Engineer: This site on an archaeal Trm112p-like protein mixes exposed hydrophobic side chains with acidic ones, mostly on loops. How does a nanobody cover the greasy parts without stranding the charges?

The target sequence is MNKTMIDILACPIDKNHPLELFEIKEKENVVSEGALFCPKCSRFYPIIEEIPIMLPDELRDKKQEIQFLENFKDKLPEKIITKANPWHL

The starting nanobody is EVQLVESGGGLVQPGRSLTLSCAASGFTVEDAVTGWYRQAPGKQRELVAAIVMDYKLYADSVKGRFTISRDNAKNSIYLQMNSLRPEDTALYYCAARALVDGKLRRYWGQGTQVTVSS

Predicted complex (target, then binder):
């Protein structure tokens, strides 16, 4: 995800803007792994292979995203890891 | 069965245009993360463009020249490539991340060759 996209992106559920960006892996202005967080509904959206998974809950994979949170629990804030919607550790 | 079938590749001169098409089956493109990747000989596969919901994402190298689009009625995605350069020469893959049987999986097409030569 190009970092300048944060100026445009809104939560797909409640349209809150801006979202908070947390970078895990980056090269130049492109985040290859990370997370977006909506402070209004406390939803997170993983960034995988440069693309934010900004889909409704029913189109997301809980098991895959729990594994994402476990893999990066030391690199993301507690509001994502242990408290976020739609699921957390 | 999930399938992604690309078409529209070919040999073109620099500065010309091509449109790539990708017909999807086995999932709904509107409900997925869809996009185009490319791989030049001896290089790593790189993201060219993607659609997620109503957002379009582009690699910096193609911004302003390439346009990704989606036709939900045809369950297809497209890549309009304008002002083609020799550096755009690559095998272009349609790709998706789609929820199928409760699992979000990565699917690839076979690829379509684009060659830009002076």
């Amino acid at each position: 995800m190009n970092k300048t996209m944060i100026d445009i992106l809104a939560c797909p559920i409640d349209k809150n803007h801006p979202l908070e960006l947390f970078e895990i892996k980056e090269k130049e202005n492109v985040v290859s792994e990370g997370a977006l967080f909506c402070p209004k509904c406390s939803r997170f959206y993983p960034i995988i292979e440069e693309i934010p998974i900004m889909l409704p809950d029913e189109l997301r994979d809980k098991k895959q995203e729990i594994q994402f949170l476990e893999n990066f629990k030391d690199k993301l804030p507690e509001k994502i890891i242990t408290k976020a919607n739609p699921w957390h550790l | 069965e999930v399938q992604l079938v690309e078409s529209g590749g070919g040999l073109v001169q620099p500065g010309r245009s091509l449109t790539l098409s990708c017909a999807a089956s086995g999932f709904t493109v509107e409900d997925a993360v869809t996009g185009w990747y490319r791989q030049a000989p001896g290089k790593q596969r790189e993201l060219v463009a993607a659609i997620v919901m109503d957002y379009k994402l582009y690699a910096d190298s193609v911004k302003g020249r390439f346009t990704i689009s989606r036709d939900n009625a045809k369950n297809s995605i497209y890549l309009q490539m304008n002002s083609l350069r020799p550096e755009d020469t690559a095998l272009y893959y349609c790709a998706a991340r789609a929820l199928v049987d409760g699992k979000l999986r990565r699917y690839w097409g076979q690829g379509t060759q684009v060659t830009v030569s002076s």

Analyst: Each mutant is compared with the parent, the best design so far. All structures and binding outcomes here come from computed predictions, and none is measured. Numbering runs sequentially along each chain, with no antibody scheme.

Engineer: What does Leu99 to Ser do, in the binder's CDR3?

Analyst: Leu99 rests against the target's Leu59 and Asp61. Predicted affinity holds steady, and the parent stays. Serine keeps only the Leu59 contact, while binder Leu47 picks up target Glu50. A large hydrophobic side chain seems dispensable here.

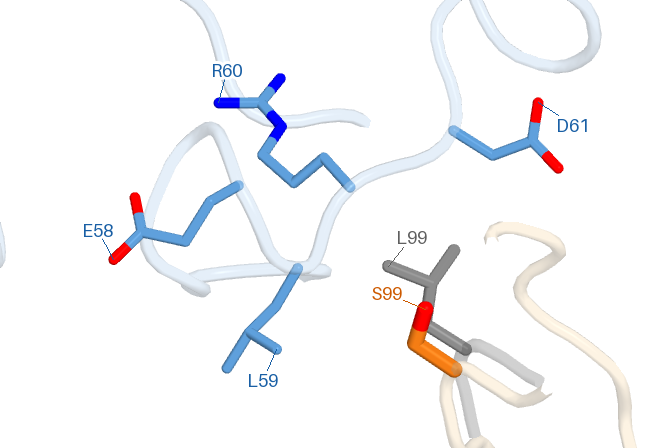
Leu99 to Ser near target Leu59 and Asp61, with the old side chain gray, the new one orange and target residues blue. Throughout, dashed lines are the polar contacts of just the one model drawn; some don't hold up in repeat predictions, and the text doesn't count them.

Engineer: How about Val52 to Tyr together with Gly102 to Thr?

Analyst: Val52 in CDR2 lies against target Met54, and Gly102 in CDR3 grazes target Asp61. Predicted affinity falls sharply, and no reliable bound arrangement emerges. Tyrosine may be too bulky, but the two mutations cannot be separated.

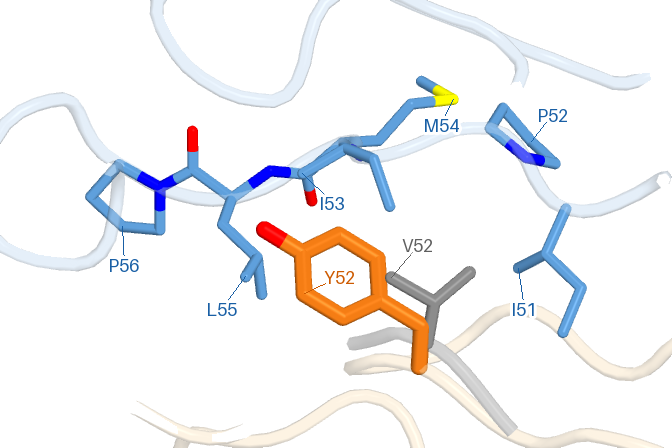
Val52 to Tyr, overlaid on the parent's pose, near target Met54 and Leu55.

Engineer: And Leu104 to Ile?

Analyst: This CDR3 residue hydrogen-bonds through its backbone to target Asp61 and Gln64. Predicted affinity rises, making this mutant the parent. Isoleucine keeps those bonds and settles against Asp61, although binder Leu99 loses its packing. Branching near the backbone may help shape the loop in this setting, but that is tentative.

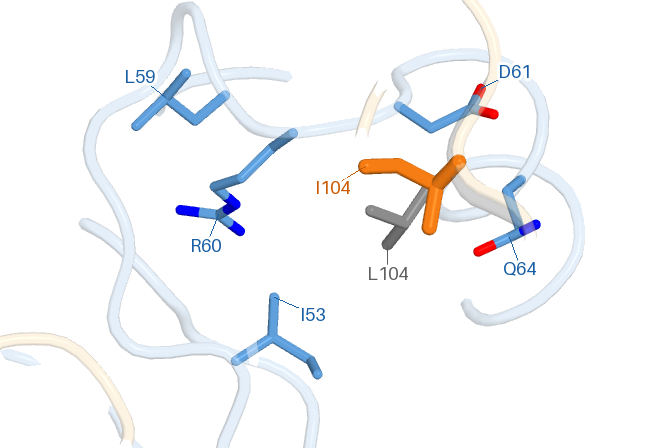
Leu104 to Ile beside target Asp61 and Gln64.

Engineer: What if Arg97 to Tyr comes with Ile104 to Leu?

Analyst: In this parent, CDR3's Arg97 only brushes target Ile48 and Ile53, while Ile104 holds target Asp61 and Gln64. Predicted affinity is about unchanged, so neither mutation is kept. Tyrosine presses on both isoleucines, and Leu104 retains the existing contacts. Binder Tyr37 and Leu57 gain contacts, but Val52 loses target Leu55. Gains and losses may cancel.

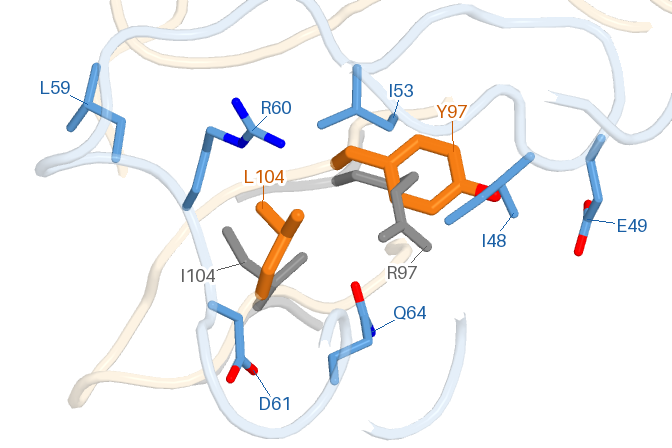
Arg97 to Tyr and Ile104 to Leu, with target Ile48, Ile53, Asp61 and Gln64.

Engineer: What happens with Arg106 to Lys?

Analyst: Arg106, also in CDR3, forms a salt bridge with target Glu49. The swap brings a rise in predicted affinity and is carried forward. Lysine keeps the bridge, and binder Leu99 regains target Leu59. The smaller charged group may fit more easily beside this acidic loop.

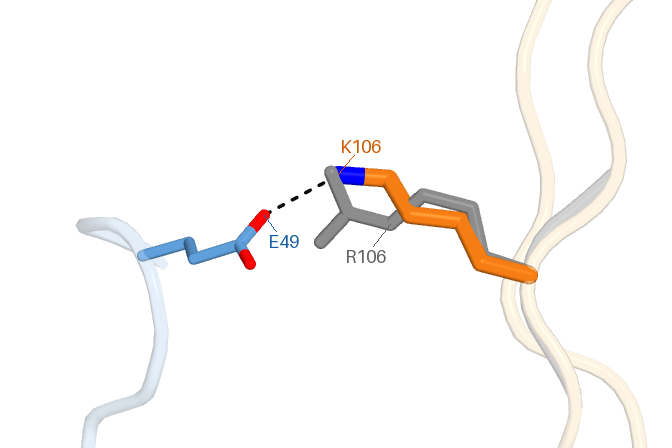
Arg106 to Lys beside target Glu49.

Engineer: And Ile104 to Leu on its own?

Analyst: Ile104 leans on target Asp61, with backbone bonds to it and Gln64. Predicted affinity falls, so isoleucine stays. Leucine makes the same contacts, which leaves the difference unexplained.

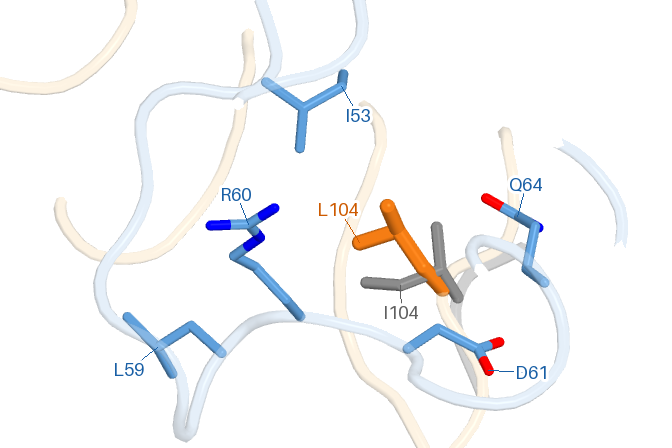
Ile104 to Leu near target Asp61 and Gln64.

Engineer: How does Lys56 to Leu fare alongside Arg97 to Phe?

Analyst: Lys56 in CDR2 skims target Met5, and Arg97 skims target Ile48. With both changed, predicted affinity falls, and the parent stands. Leu56 remains peripheral, while Phe97 lies against target Ile48, Glu49 and Ile53. Binder Val33 and Tyr37 gain contacts as Val52 loses target Leu55. A nonpolar ring beside glutamate could be costly, though either mutation may contribute.

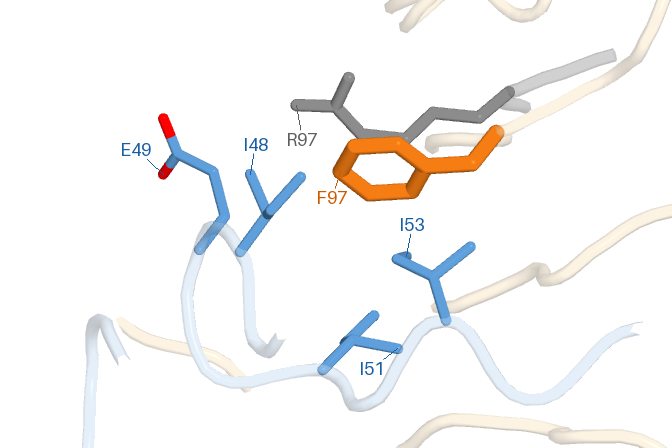
Arg97 to Phe among target Ile48, Glu49 and Ile53.

Engineer: What about Tyr55 to Trp with Lys103 to Thr?

Analyst: Tyr55 in CDR2 touches target Leu9 and hydrogen-bonds to the backbone of Ala10. Lys103 in CDR3 hardly reaches target Asp61. Predicted affinity rises, and both mutations enter the parent. Tryptophan gives up the hydrogen bond but spreads over target Ile8, Leu9 and Ala10, and binder Leu57 gains target Met5. Thr103 makes only glancing contact. Broader hydrophobic cover is a plausible reason, but neither mutation is tested alone.

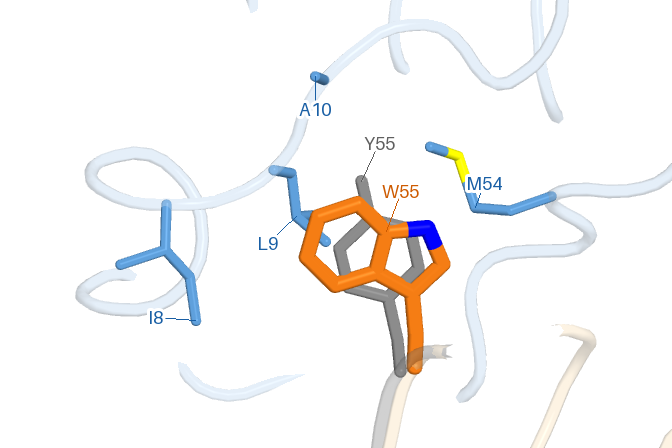
Tyr55 to Trp beside target Ile8, Leu9 and Ala10.

Engineer: What follows from Arg97 to Gly?

Analyst: Arg97 now sits at the fringe of target Ile48, Ile53 and Gln64. There is a steep fall in predicted affinity, and the binder cannot be placed with confidence. Glycine may loosen CDR3 or leave a gap. Sparse contacts evidently do not make a side chain expendable.

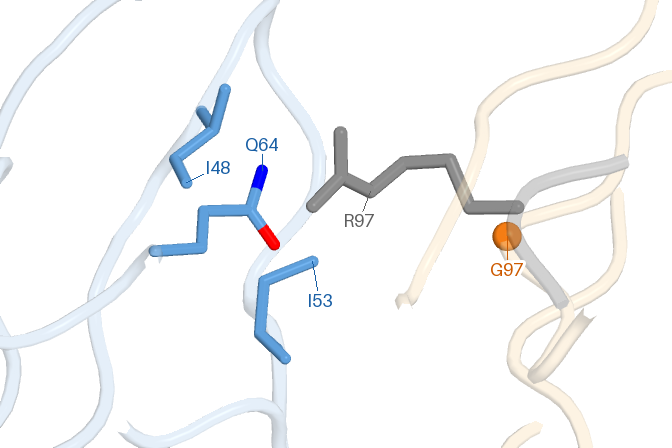
Arg97 to Gly near target Ile48, Ile53 and Gln64.

Engineer: And Arg97 to Phe by itself?

Analyst: Starting from those same light contacts, predicted affinity falls sharply. The ring covers target Ile48, Glu49 and Ile53, and binder Val33 and Tyr37 gain contacts, but Val52 loses target Leu55 and Leu57 loses target Met1. Since tyrosine is tolerated in its double mutant, this position may need a sizeable side chain with a polar tip near Glu49.

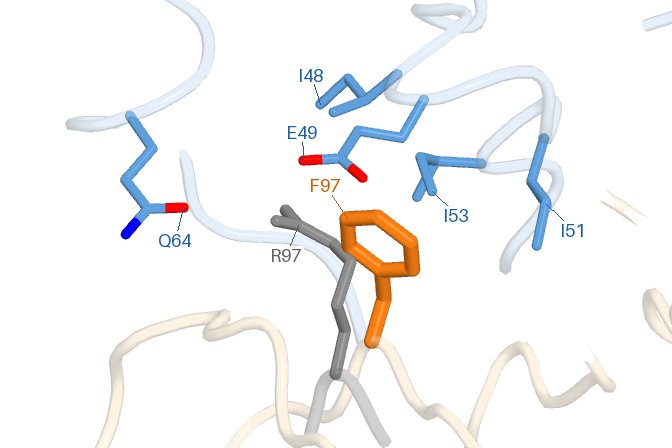
Arg97 to Phe with target Ile48, Glu49 and Ile53.

Engineer: What does Leu57 to Trp do?

Analyst: Leu57 in CDR2 nestles among target Met1, Met5 and Pro52. Predicted affinity falls a long way. Tryptophan retains only Met5, probably because its rigid ring cannot enter the space that leucine fills.

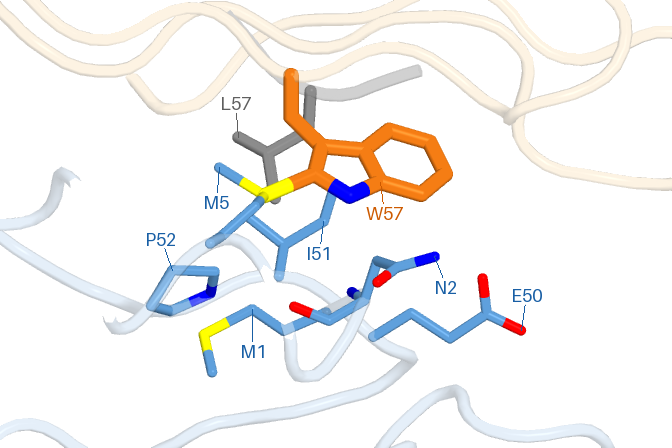
Leu57 to Trp near target Met1, Met5 and Pro52.

Engineer: How does Ile104 to Leu behave now that the parent carries Trp55 and Thr103?

Analyst: Ile104 still engages target Asp61 and Gln64. This time predicted affinity is essentially level, and the parent is retained. Leucine preserves the local contacts. Elsewhere, binder Arg97 gains a salt bridge to target Glu49, and binder Val33 and Leu99 gain packing, while Leu57 loses target Met5. Isoleucine's advantage appears to depend on the surrounding sequence.

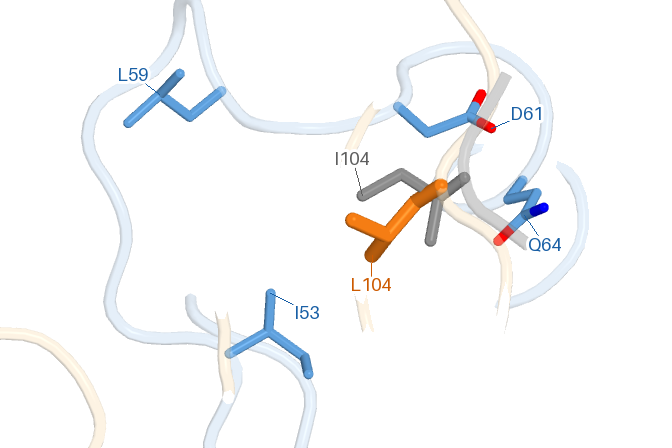
Ile104 to Leu with target Leu59, Asp61 and Gln64.

Engineer: And Met53 to Val?

Analyst: Met53 in CDR2 lies across target Leu55 and Pro56. The mutant shows a large fall in predicted affinity. Valine only grazes that stretch, and binder Leu57 loses target Met1. The shorter, branched side chain probably lacks the reach.

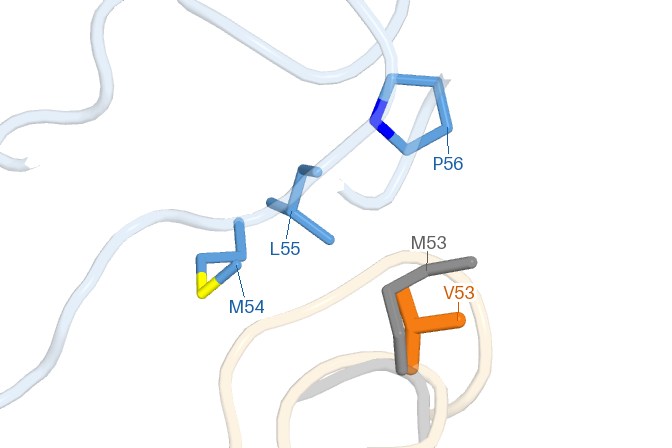
Met53 to Val beside target Met54, Leu55 and Pro56.

Engineer: What about Val33 to Met?

Analyst: Val33 in CDR1 meets target Ile51. Predicted affinity falls steeply, with no dependable pose from which to read new contacts. Methionine is also hydrophobic, so its extra length may be crowding the target loop.

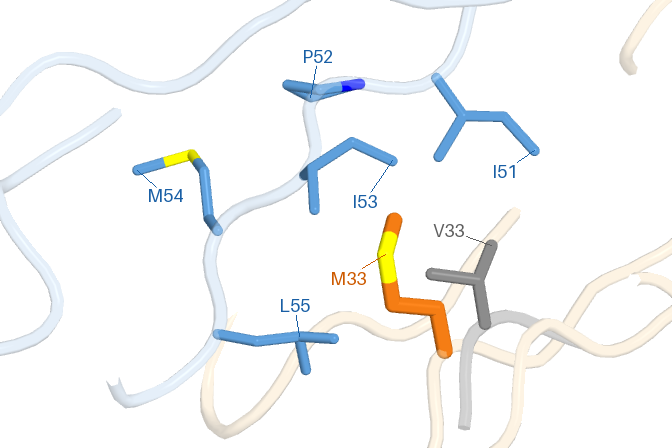
Val33 to Met near target Ile51, Ile53 and Leu55.

Engineer: How does Val52 to Trp turn out?

Analyst: Val52 sits against target Met54 and Leu55. Predicted affinity falls far below the parent's, and the binding pose is uncertain. Together with the earlier tyrosine mutant, this suggests too little room for an aromatic ring.

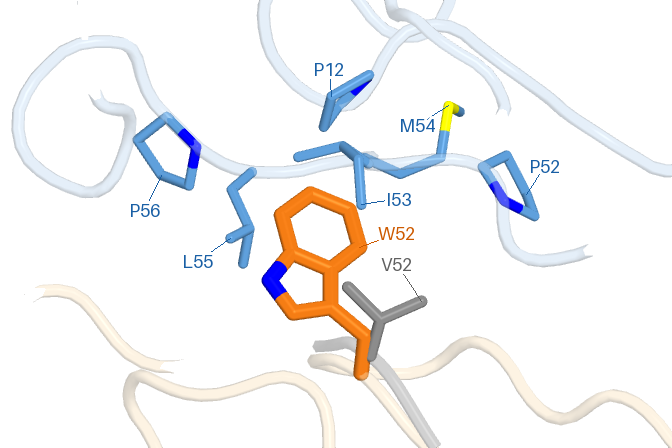
Val52 to Trp, overlaid on the parent's pose, beside target Met54 and Leu55.

Engineer: What if Met53 to Phe is paired with Leu57 to Met?

Analyst: Met53 covers target Leu55 and Pro56, and Leu57 contacts target Met1, Met5 and Pro52. Predicted affinity falls, so neither is adopted. Phenylalanine trades Leu55 for target Pro12, and Met57 misses Met1. Both remain hydrophobic, which points to shape, although the loss cannot be assigned to either one.

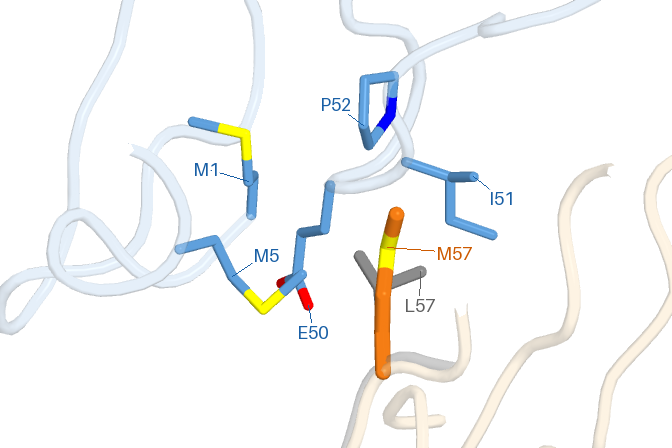
Leu57 to Met among target Met1, Met5 and Pro52.

Engineer: And Lys106 to Arg?

Analyst: Lys106 pairs with target Glu49. On restoring arginine, predicted affinity falls. The salt bridge survives, but binder Leu57 loses target Met1. This agrees with the earlier preference for lysine and suggests that geometry matters as well as charge.

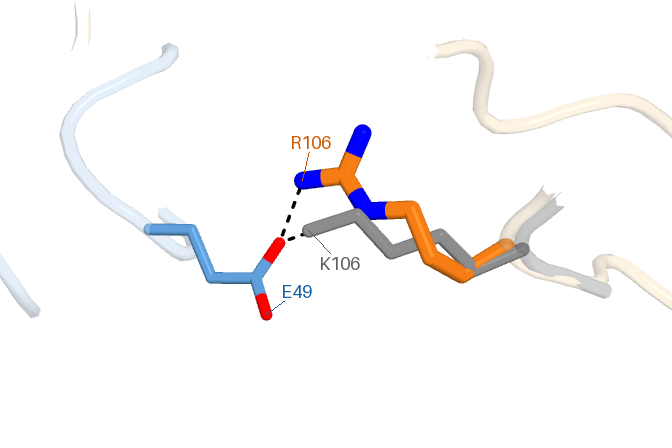
Lys106 to Arg beside target Glu49.

Engineer: Which design comes out best overall?

Analyst: The one carrying Tyr55 to Trp, Lys103 to Thr, Leu104 to Ile and Arg106 to Lys. Its predicted affinity is far above that of the starting nanobody, and its modelled interface is moderately confident.

Its sequence is EVQLVESGGGLVQPGRSLTLSCAASGFTVEDAVTGWYRQAPGKQRELVAAIVMDWKLYADSVKGRFTISRDNAKNSIYLQMNSLRPEDTALYYCAARALVDGTIRKYWGQGTQVTVSS

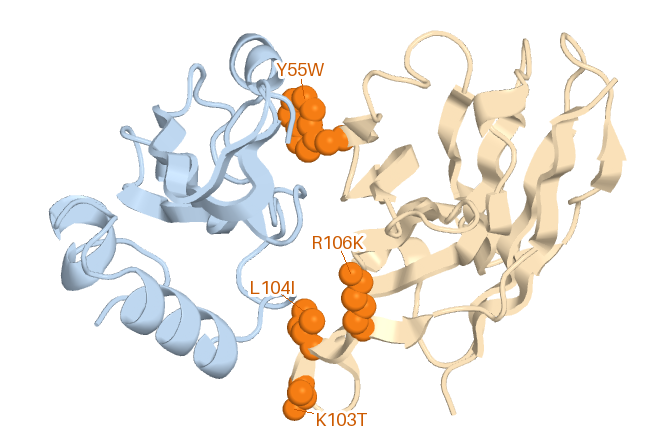
The final complex, with the target pale blue, the binder pale orange and side chains that differ from the start as orange spheres.

Engineer: So what does this target want from a binder?

Analyst: The predictions favor closely fitted hydrophobic cover over the target loop from Ile51 to Pro56. On the binder, that means compact valines at 33 and 52, a long, flexible methionine at 53, and leucine at 57, which also reaches the target's N-terminal methionines. Tryptophan at 55 appears to suit the patch from target Ile8 to Ala10, though its benefit is not separated from that of Thr103.

At the acidic edges, they favor lysine at 106 opposite target Glu49, and backbone hydrogen bonds from position 104 to target Asp61 and Gln64, with isoleucine matching or beating leucine. Position 97 seems to need both size and polarity, whereas 99 tolerates serine.

They argue against extra bulk at 33, 52 and 57, a short side chain at 53, and glycine or phenylalanine at 97. Added contacts alone do not reliably raise predicted affinity here, so each side chain is best chosen for the space and charges around it.